# Side-chain replacements in an antibody Fv against a DUF7344 protein

The target is a DUF7344 domain-containing protein from Natrialbaceae: MTEFPIVDENGIVRATPSADTVLELLANDRRRAVVAALDRHDENWMRVETLVERLSTTFETTEWKIELHHVHLPMLDDEGLVEYDDRNGTVRYYDCELVTDVLTAVERHAIG

The starting Fv is: VH: EVQLQQSGAELVKPGASVKLSCTASGFSITINEMHWVKQRPEKGLEWIGRIAASKRSTKYDPKFQDKATITADTSSNTAYLQLSSLTSEDTAVYYCAGHDMGLLPYWGQGTTLTVSS VL: DIQMTQSPASLSASVGETVTITCRASGNIGIYLAWYQQKQGKSPQLLVYNADLLEDGVPSRFSGSGSGTQYSLKINSLQPEDFGSYYCQHQGEGYSTFGGGTKLEIK

Predicted starting complex, target first:
């Protein structure tokens, strides 16, 4: 079974999710859009309100904000791909090679 | 424990260039931003710019766009600030500061640069 | 570009007094303002973030307030160790801007 390490700010492995875990995280289109926004961003962190604003042209703002706070960010945090600080409204994103590869592949094939 | 260790004081002539360094421990510049700040004795703190090495992204305050170049060597966990075409206005203490989610909680000890004929 | 206007530039006060330092942003920055203290010859140290949250270890005599474009740092019952310079900072995403600073001197 191939594992894909996620590395913290000190170069220490935070998590080694399986391919199945990564694909499950990215199977939901809203959660995949969240991860894509974080992966494309030129900082390794983002304010949740900025993330909501960036994605609100795609999703209903009220429902989307509830899902983001209660479902998507917690799931990503649980697997070590992000560090979600709900008190300060920030999210830190950690690189995973498979995540970037899947996002690239999906984007490549979405070109119509 | 985060420590940012900066290179020693520099005395240089006008028109020269200088490269200042900041080596981090307990703080990875691979996945964190390193910021640079200038302080002249009577002018307070001025943000110069920052590097996000994992994102291959460097940003500068417009006032420093043509003066400063920020680079990083992730293998040595060291950030650099290069200043070109030095004038007396560049005489200052230069700090590196480690970024945490919009904040600058970690600061080096500062490097004094003196530009004198 | 957000500009930070800090006042006063200098302030004299006695131990035990209460002082207030203000900072104005040129545009709406919400709660994203921090305050730093810098003692003579030392590096700056974070005091307050997100306008009103104290960094761990900062005495409760410090308090921040404000939102939008107007912010204040209040220091109650000044102690000898509180004299030095204070700076506000816009907590930008990918950039930062400092106010001009306030030098707090013993009267």
């Amino acid at each position: 079974m191939t594992e894909f390490p996620i590395v913290d700010e000190n170069g220490i492995v935070r998590a080694t999710p399986s391919a199945d875990t990564v694909l499950e995280l990215l199977a939901n289109d809203r959660r995949r859009a969240v991860v894509a926004a974080l992966d494309r961003h030129d900082e390794n962190w983002m304010r949740v309100e900025t993330l909501v604003e960036r994605l609100s042209t795609t999703f209903e703002t009220t429902e989307w904000k509830i899902e983001l706070h209660h479902v998507h960010l917690p799931m990503l945090d649980d697997e070590g791909l992000v560090e979600y600080d709900d008190r300060n409204g920030t999210v830190r994103y950690y690189d995973c090679e498979l995540v970037t590869d899947v996002l690239t592949a999906v984007e490549r094939h979405a070109i119509g | 424990e985060v420590q940012l260790q900066q290179s020693g004081a520099e005395l240089v002539k006008p028109g020269a260039s200088v490269k200042l360094s900041c080596t981090a421990s307990g703080f990875s510049i691979t996945i964190n931003e390193m910021h640079w700040v200038k302080q002249r004795p009577e002018k307070g703190l001025e943000w110069i710019g920052r590097i996000a090495a994992s994102k291959r992204s460097t940003k500068y305050d417009p006032k420093f766009q043509d003066k400063a170049t920020i680079t990083a060597d992730t293998s040595s966990n060291t950030a650099y600030l290069q200043l070109s075409s030095l004038t007396s206005e560049d005489t200052a203490v230069y700090y590196c500061a480690g970024h945490d989610m919009g904040l600058l909680p970690y600061w080096g000890q500062g490097t004094t640069l003196t530009v004198s004929s | 570009d957000i500009q930070m206007t800090q006042s006063p530039a200098s302030l004299s006060a006695s131990v035990g007094e209460t002082v207030t330092i203000t900072c104005r942003a040129s545009g709406n920055i919400g709660i994203y303002l921090a305050w730093y203290q810098q003692k003579q010859g030392k590096s700056p140290q974070l005091l307050v973030y997100n306008a009103d949250l104290l960094e761990d270890g900062v005495p409760s005599r410090f308090s921040g307030s404000g939102s939008g474009t107007q912010y204040s740092l209040k220091i109650n019952s000044l102690q000898p160790e509180d004299f030095g310079s204070y700076y506000c900072q816009h907590q930008g995403e990918g950039y930062s801007t400092f106010g001009g600073g306030t030098k707090l001197e013993i009267k």

The site is largely acidic. The heavy chain meets target loops bearing E9, D42 and E43, along with the strand residues W45 and R92, while the light chain lies against R47, E49 and T50. Binder residues carry the prefix H: or L: for the heavy or light chain, target residues carry none, and numbering is sequential along each chain.

All structures and binding effects described here are computed, not measured. Each variant is compared with the parent sequence, the best design up to that point.

## 1. H:E33->P

The H:E33->P replacement is predicted to be about neutral for affinity. In CDR-H1, H:E33 sits near the like-charged E43, and proline exchanges that repulsion for packing. However, the salt bridges from H:K59 to E43 and from L:E93 to R47 disappear, which may offset any benefit. The parent sequence is kept.

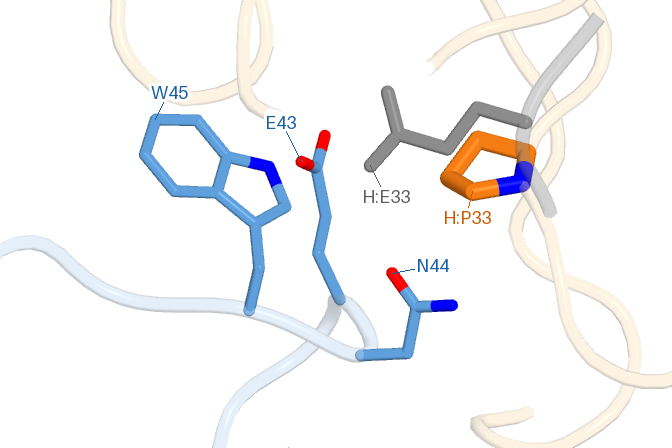
H:E33->P beside E43, N44 and W45, with the old side chain in gray, the new one in orange and target residues in blue. Dashes in these pictures mark polar contacts in a single prediction; the text follows the consensus of the predictions, so the two can differ.

## 2. H:E33->D and H:K55->R

When H:E33->D and H:K55->R are introduced, predicted binding is essentially unchanged. The shorter aspartate still places a negative charge near E43. In CDR-H2, arginine keeps the lysine's hydrogen bonds to the backbone of D39 and H41, loses that to L38 and adds a salt bridge with D95. Elsewhere, H:S28 loses its packing and H:K59 its bridge to E43. The pair is not adopted.

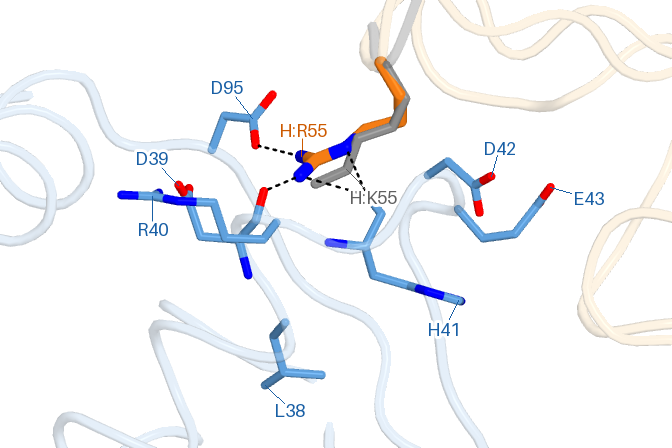
H:K55->R with target residues L38 through E43 and D95.

## 3. L:E93->I

L:E93->I greatly weakens predicted binding. This CDR-L3 glutamate lies against W45, R47 and T50, forms a salt bridge with R47, and hydrogen-bonds to T50 and the R47 backbone. Isoleucine cannot supply these polar interactions, a likely reason why the variant has no reliably modelled complex. It is discarded.

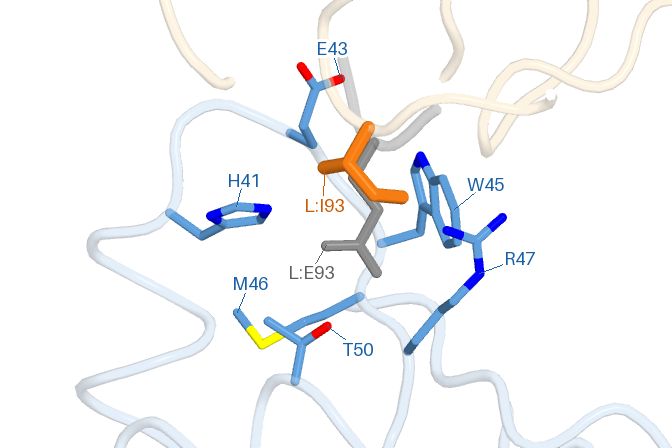
L:E93->I laid onto the parent's pose, near W45, R47 and T50.

## 4. H:S57->T and L:Y49->R

Together, the H:S57->T and L:Y49->R replacements reduce predicted affinity. In the parent, H:S57 of CDR-H2 rests against D42, and the framework residue L:Y49 only grazes N88. The variant cannot be placed with confidence, so its contacts are unknown and either change could be responsible. Neither is kept.

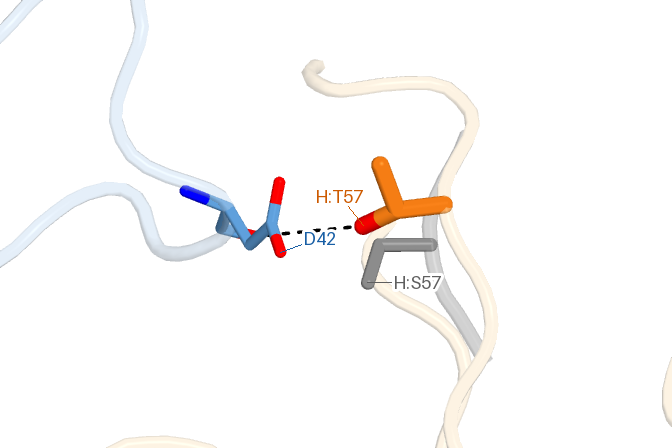
H:S57->T next to target D42.

## 5. L:Y32->Q

With L:Y32->Q in the parent sequence, computed binding is much weaker. The CDR-L1 tyrosine lies against R47 and E49 and hydrogen-bonds to E49. Glutamine can also form hydrogen bonds, but it lacks the ring's broad nonpolar face. Lost packing is thus a plausible cause, although the variant's placement is uncertain. Tyrosine stays.

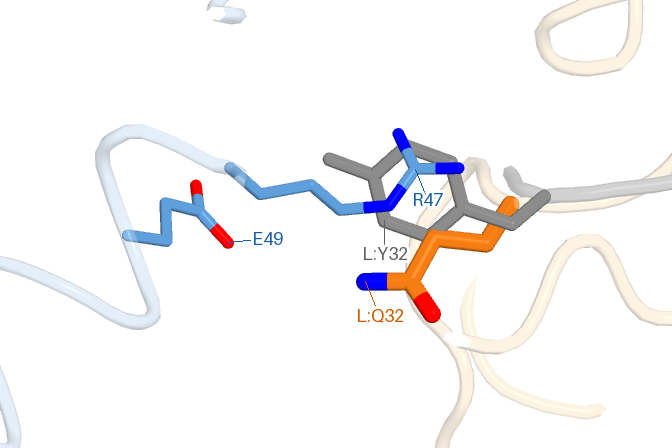
L:Y32->Q with target R47 and E49.

## 6. H:M101->K and L:Q91->K

Combining H:M101->K with L:Q91->K weakens predicted binding. H:M101 in CDR-H3 fits against W45, T90 and R92, while L:Q91 in CDR-L3 hydrogen-bonds through its backbone to R47. Each lysine could bring positive charge near a target arginine, but no dependable structure emerges and the effects cannot be separated. Both are dropped.

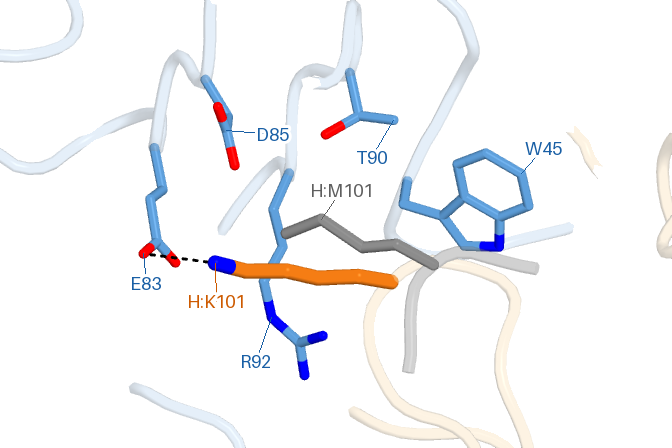
H:M101->K among target W45, E83, D85, T90 and R92.

## 7. H:S54->F

The H:S54->F replacement is expected to reduce affinity. This CDR-H2 serine makes only glancing contact with D95. A bulky aromatic ring may fit poorly beside the polar loop, though the modelled complex is too uncertain to show this. Serine is retained.

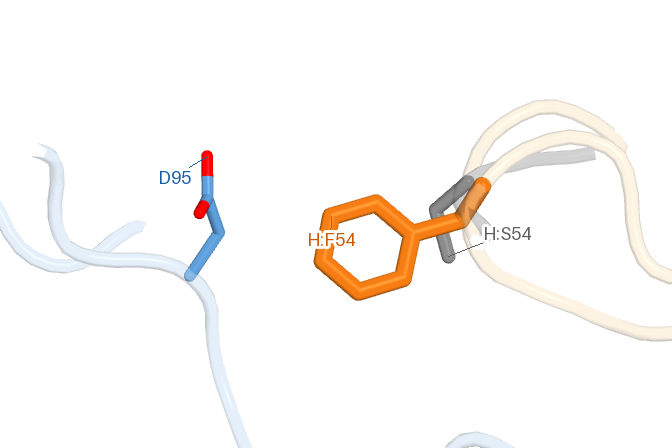
H:S54->F near target D95.

## 8. H:I31->R and H:K55->R

When H:I31->R and H:K55->R enter the parent sequence, predicted binding improves. In CDR-H1, H:I31 packs against D8, E9 and Y94. Arginine keeps the E9 contact and the backbone hydrogen bond to N44, and adds a salt bridge with E83, a hydrogen bond to Y94 and a backbone hydrogen bond to the like-charged R92. H:R55 still lies against D42 and E43 and bonds to the D39 backbone, but no longer to L38 or H41.

The polar network at position 31 is an appealing explanation, but neither change is tested alone. The pair becomes part of the parent sequence.

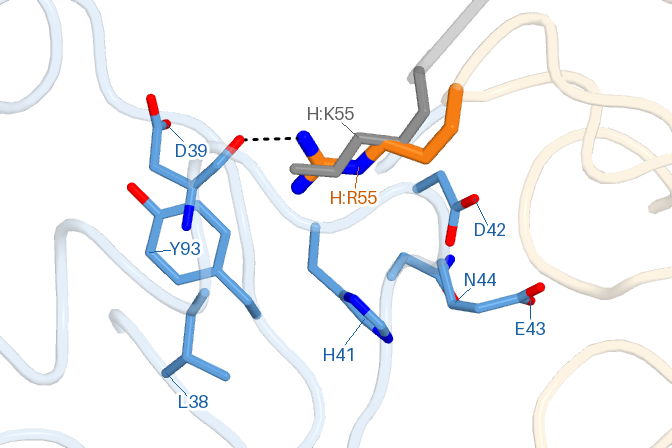
H:K55->R with target residues including D39, H41, D42 and E43.

## 9. H:E33->M

H:E33->M weakens modelled binding. In the current parent, the glutamate packs against E43 and hydrogen-bonds to W45. Methionine relieves the charge repulsion and touches D42 and E43, but gives up the W45 bond. H:R31 also shifts, gaining a salt bridge with D95 and losing its bond to Y94. The lost hydrogen bonds may outweigh the gains, and glutamate stays.

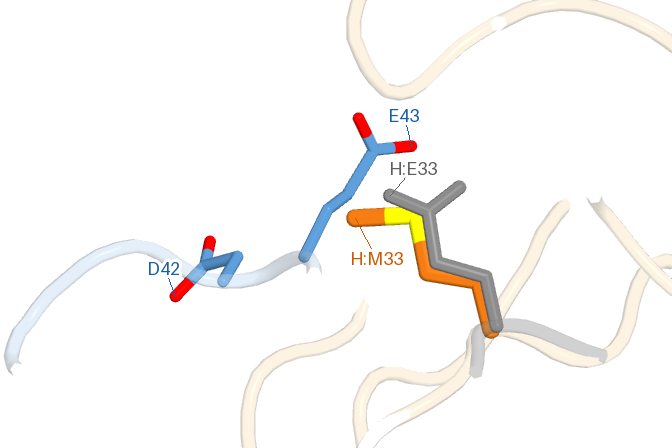
H:E33->M near D42 and E43, with the parent laid onto the variant's pose.

## 10. H:R55->H

The H:R55->H replacement sharply reduces predicted affinity. Arginine reaches the D39 backbone and lies along D42 and E43, whereas histidine yields no trustworthy binding geometry. Shorter and mostly uncharged, it probably cannot serve this acidic patch as lysine and arginine do. The parent sequence stands.

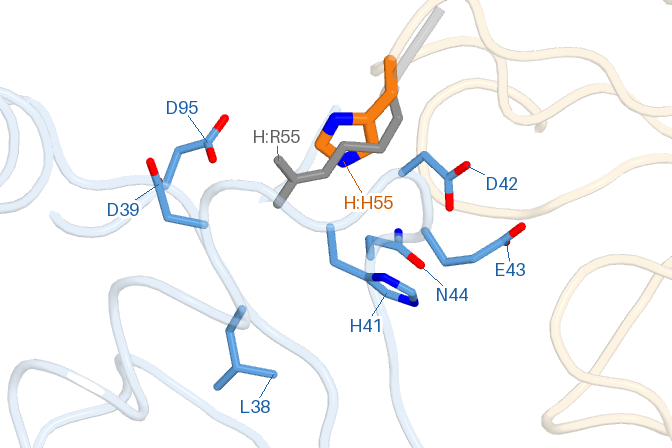
H:R55->H laid onto the parent's pose, near D39, H41, D42 and E43.

## 11. H:D100->L

When H:D100->L is introduced, binding is predicted to weaken. This CDR-H3 aspartate, bridged to R92 in the starting design, now only brushes it. Leucine packs against W45, as do H:E33 and H:A52, but H:H99 and L:E93 lose their W45 packing and H:R31 loses its bond to N44. The new hydrophobic contact seems to come at its neighbours' expense, and it is not kept.

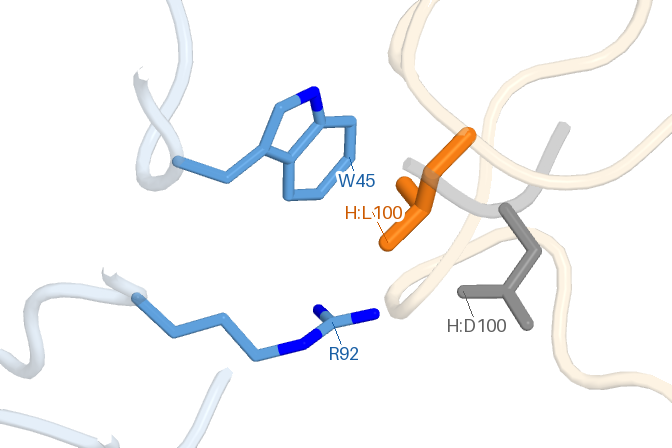
H:D100->L with target W45 and R92.

## 12. H:R31->P

H:R31->P weakens computed binding. The arginine's interactions with N44, E83, R92 and Y94 vanish, leaving proline in marginal contact with E9. Proline has neither the reach nor the charge, and it constrains the backbone. This suggests that H:R31 contributes, although it does not compare arginine with the original isoleucine. Arginine is retained.

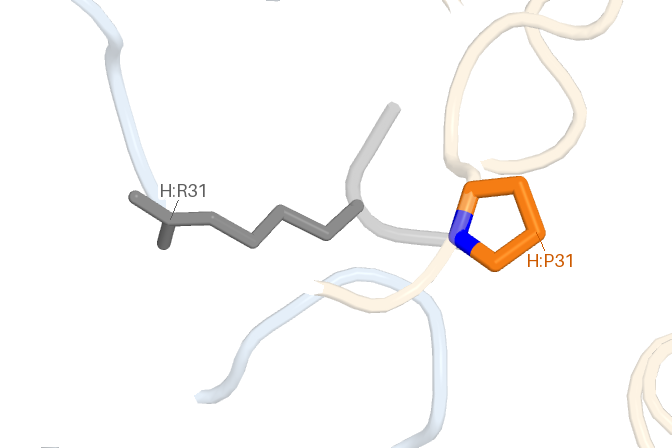
H:R31->P with the parent laid onto the variant's pose and no target residue close enough to draw.

## 13. L:E93->Q

The L:E93->Q replacement greatly lowers predicted affinity. Glutamine nearly matches glutamate in shape and can hydrogen-bond, but it cannot form the salt bridge with R47, and the variant finds no well-defined position on the target. So conservative a change points to the negative charge as the important property. Glutamate stays.

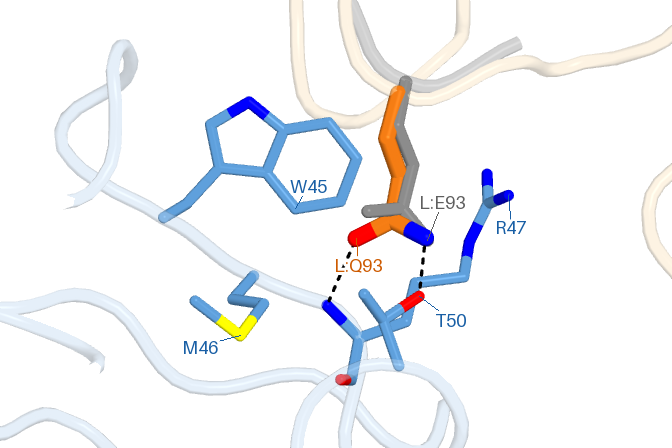
L:E93->Q with target W45, M46, R47 and T50.

## 14. H:S57->N

With H:S57->N in the parent sequence, modelled binding is improved. Serine by now scarcely reaches D42, whereas the longer asparagine packs against it, offering an amide that plausibly suits the carboxylate. The gain comes even though L:E93 loses its salt bridge with R47, so that particular pairing appears dispensable. H:N57 is carried forward.

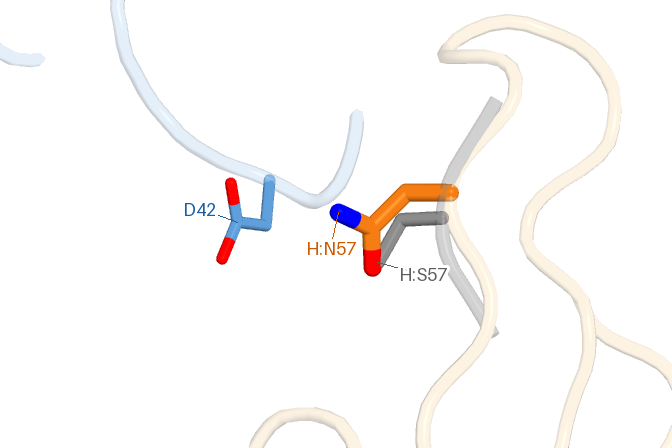
H:S57->N beside target D42.

## 15. H:H99->N

H:H99->N strengthens predicted binding. The CDR-H3 histidine packs against W45, which asparagine hardly contacts, and a hydrogen bond appears elsewhere between H:T30 and N10. The local contacts do not explain the gain, though the smaller residue may let the loops settle differently. H:N99 joins the parent sequence.

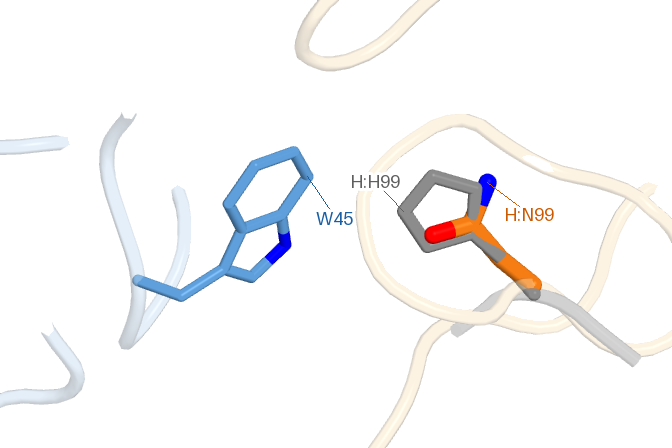
H:H99->N beside target W45.

## 16. L:Y32->I and L:E93->D

The L:Y32->I and L:E93->D replacements are jointly about neutral for predicted affinity. Isoleucine keeps the packing against R47 but loses E49. Aspartate gives up the contacts with W45, R47 and T50 and instead forms a salt bridge with R54. Hydrogen bonds from H:T30, L:Q91 and L:G94 are also lost. Preserving nonpolar bulk at one position and negative charge at the other may be what makes the pair tolerable. The parent sequence is unchanged.

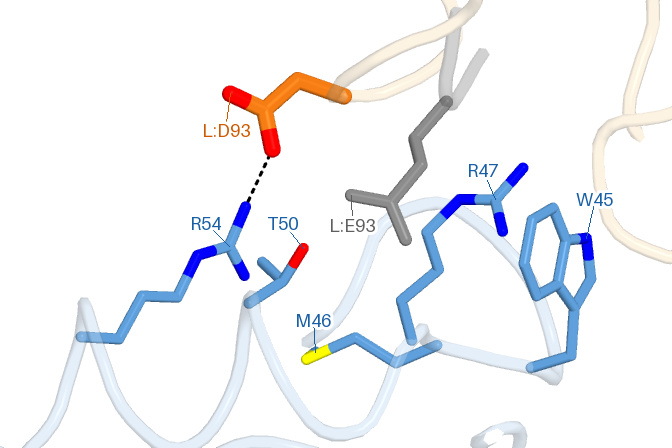
L:E93->D with target W45, M46, R47, T50 and R54.

## 17. H:S54->L

When H:S54->L is introduced, computed binding is greatly weakened. Serine now hydrogen-bonds to N44, and leucine trades that bond for packing against E9. H:R55 loses its packing on E43 and H:K59 its hold on D42, although the L:E93 bridge to R47 returns. As with phenylalanine, a large hydrophobic group seems ill suited to this part of CDR-H2. Serine stays.

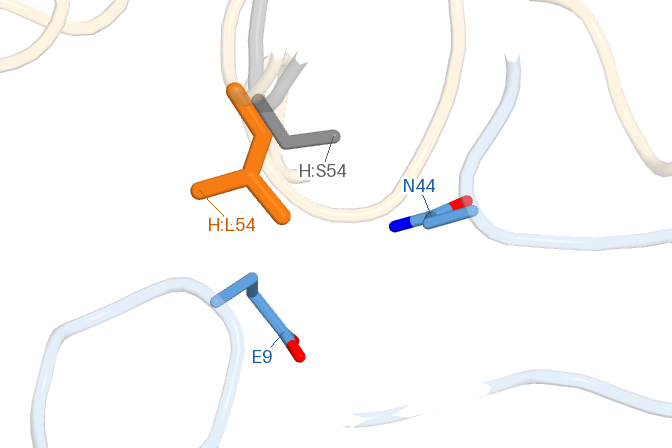
H:S54->L with target E9 and N44.

## 18. L:E93->H

L:E93->H severely weakens predicted binding. The parent's glutamate packs against W45, R47 and T50 and hydrogen-bonds to T50 and the R47 backbone, while the histidine variant cannot be positioned reliably. Like isoleucine and glutamine, histidine removes the negative charge near R47 and R54, which is the likely common cause. It is not adopted.

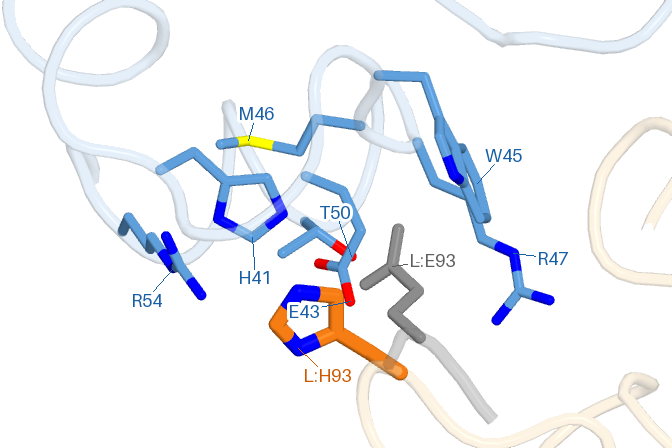
L:E93->H laid onto the parent's pose, near W45, R47, T50 and R54.

## The resulting design

The best design is variant 15, which carries H:I31->R, H:K55->R, H:S57->N and H:H99->N and is predicted to bind far better than the starting Fv.

Its sequence is: VH: EVQLQQSGAELVKPGASVKLSCTASGFSITRNEMHWVKQRPEKGLEWIGRIAASRRNTKYDPKFQDKATITADTSSNTAYLQLSSLTSEDTAVYYCAGNDMGLLPYWGQGTTLTVSS VL: DIQMTQSPASLSASVGETVTITCRASGNIGIYLAWYQQKQGKSPQLLVYNADLLEDGVPSRFSGSGSGTQYSLKINSLQPEDFGSYYCQHQGEGYSTFGGGTKLEIK

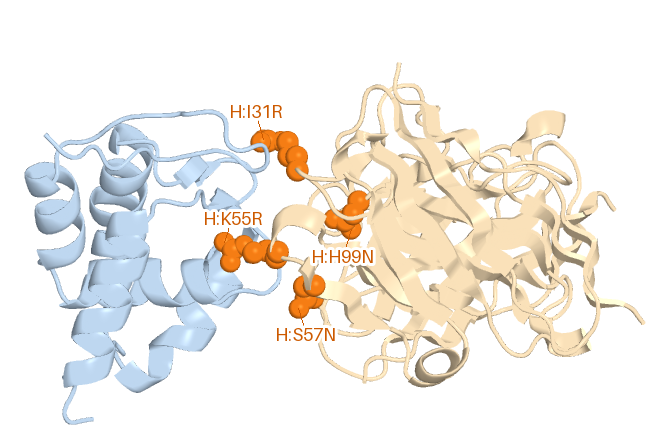
The whole final complex, with the target in pale blue, the binder in pale orange and side chains that differ from the start as orange spheres.

## What this target wants from a binder

On the heavy chain, the predictions favor long basic side chains and compact polar ones facing the acidic surface. H:R31 pairs with E9 and E83, while H:R50, H:R55, H:N57 and H:K59 surround D42 and E43. A small serine at H:54 bonds to N44. Around W45, the favored arrangement has H:E33 as a hydrogen-bond partner, H:M101 for packing and asparagine rather than histidine at H:99.

On the light chain, the preferred charge is reversed. The predictions favor an acid at L:93 and a side chain at L:32 that can pack against R47. Glutamate and tyrosine fill these roles, and aspartate and isoleucine are tolerated as a pair.

The models argue against removing the charge at L:93, placing large hydrophobic residues at H:54, and using histidine at H:55, proline at H:31 or glutamine at L:32. They also disfavor methionine at H:33 and leucine at H:100, where added nonpolar contact accompanies weaker predicted binding. A new contact is therefore best judged together with whatever it displaces.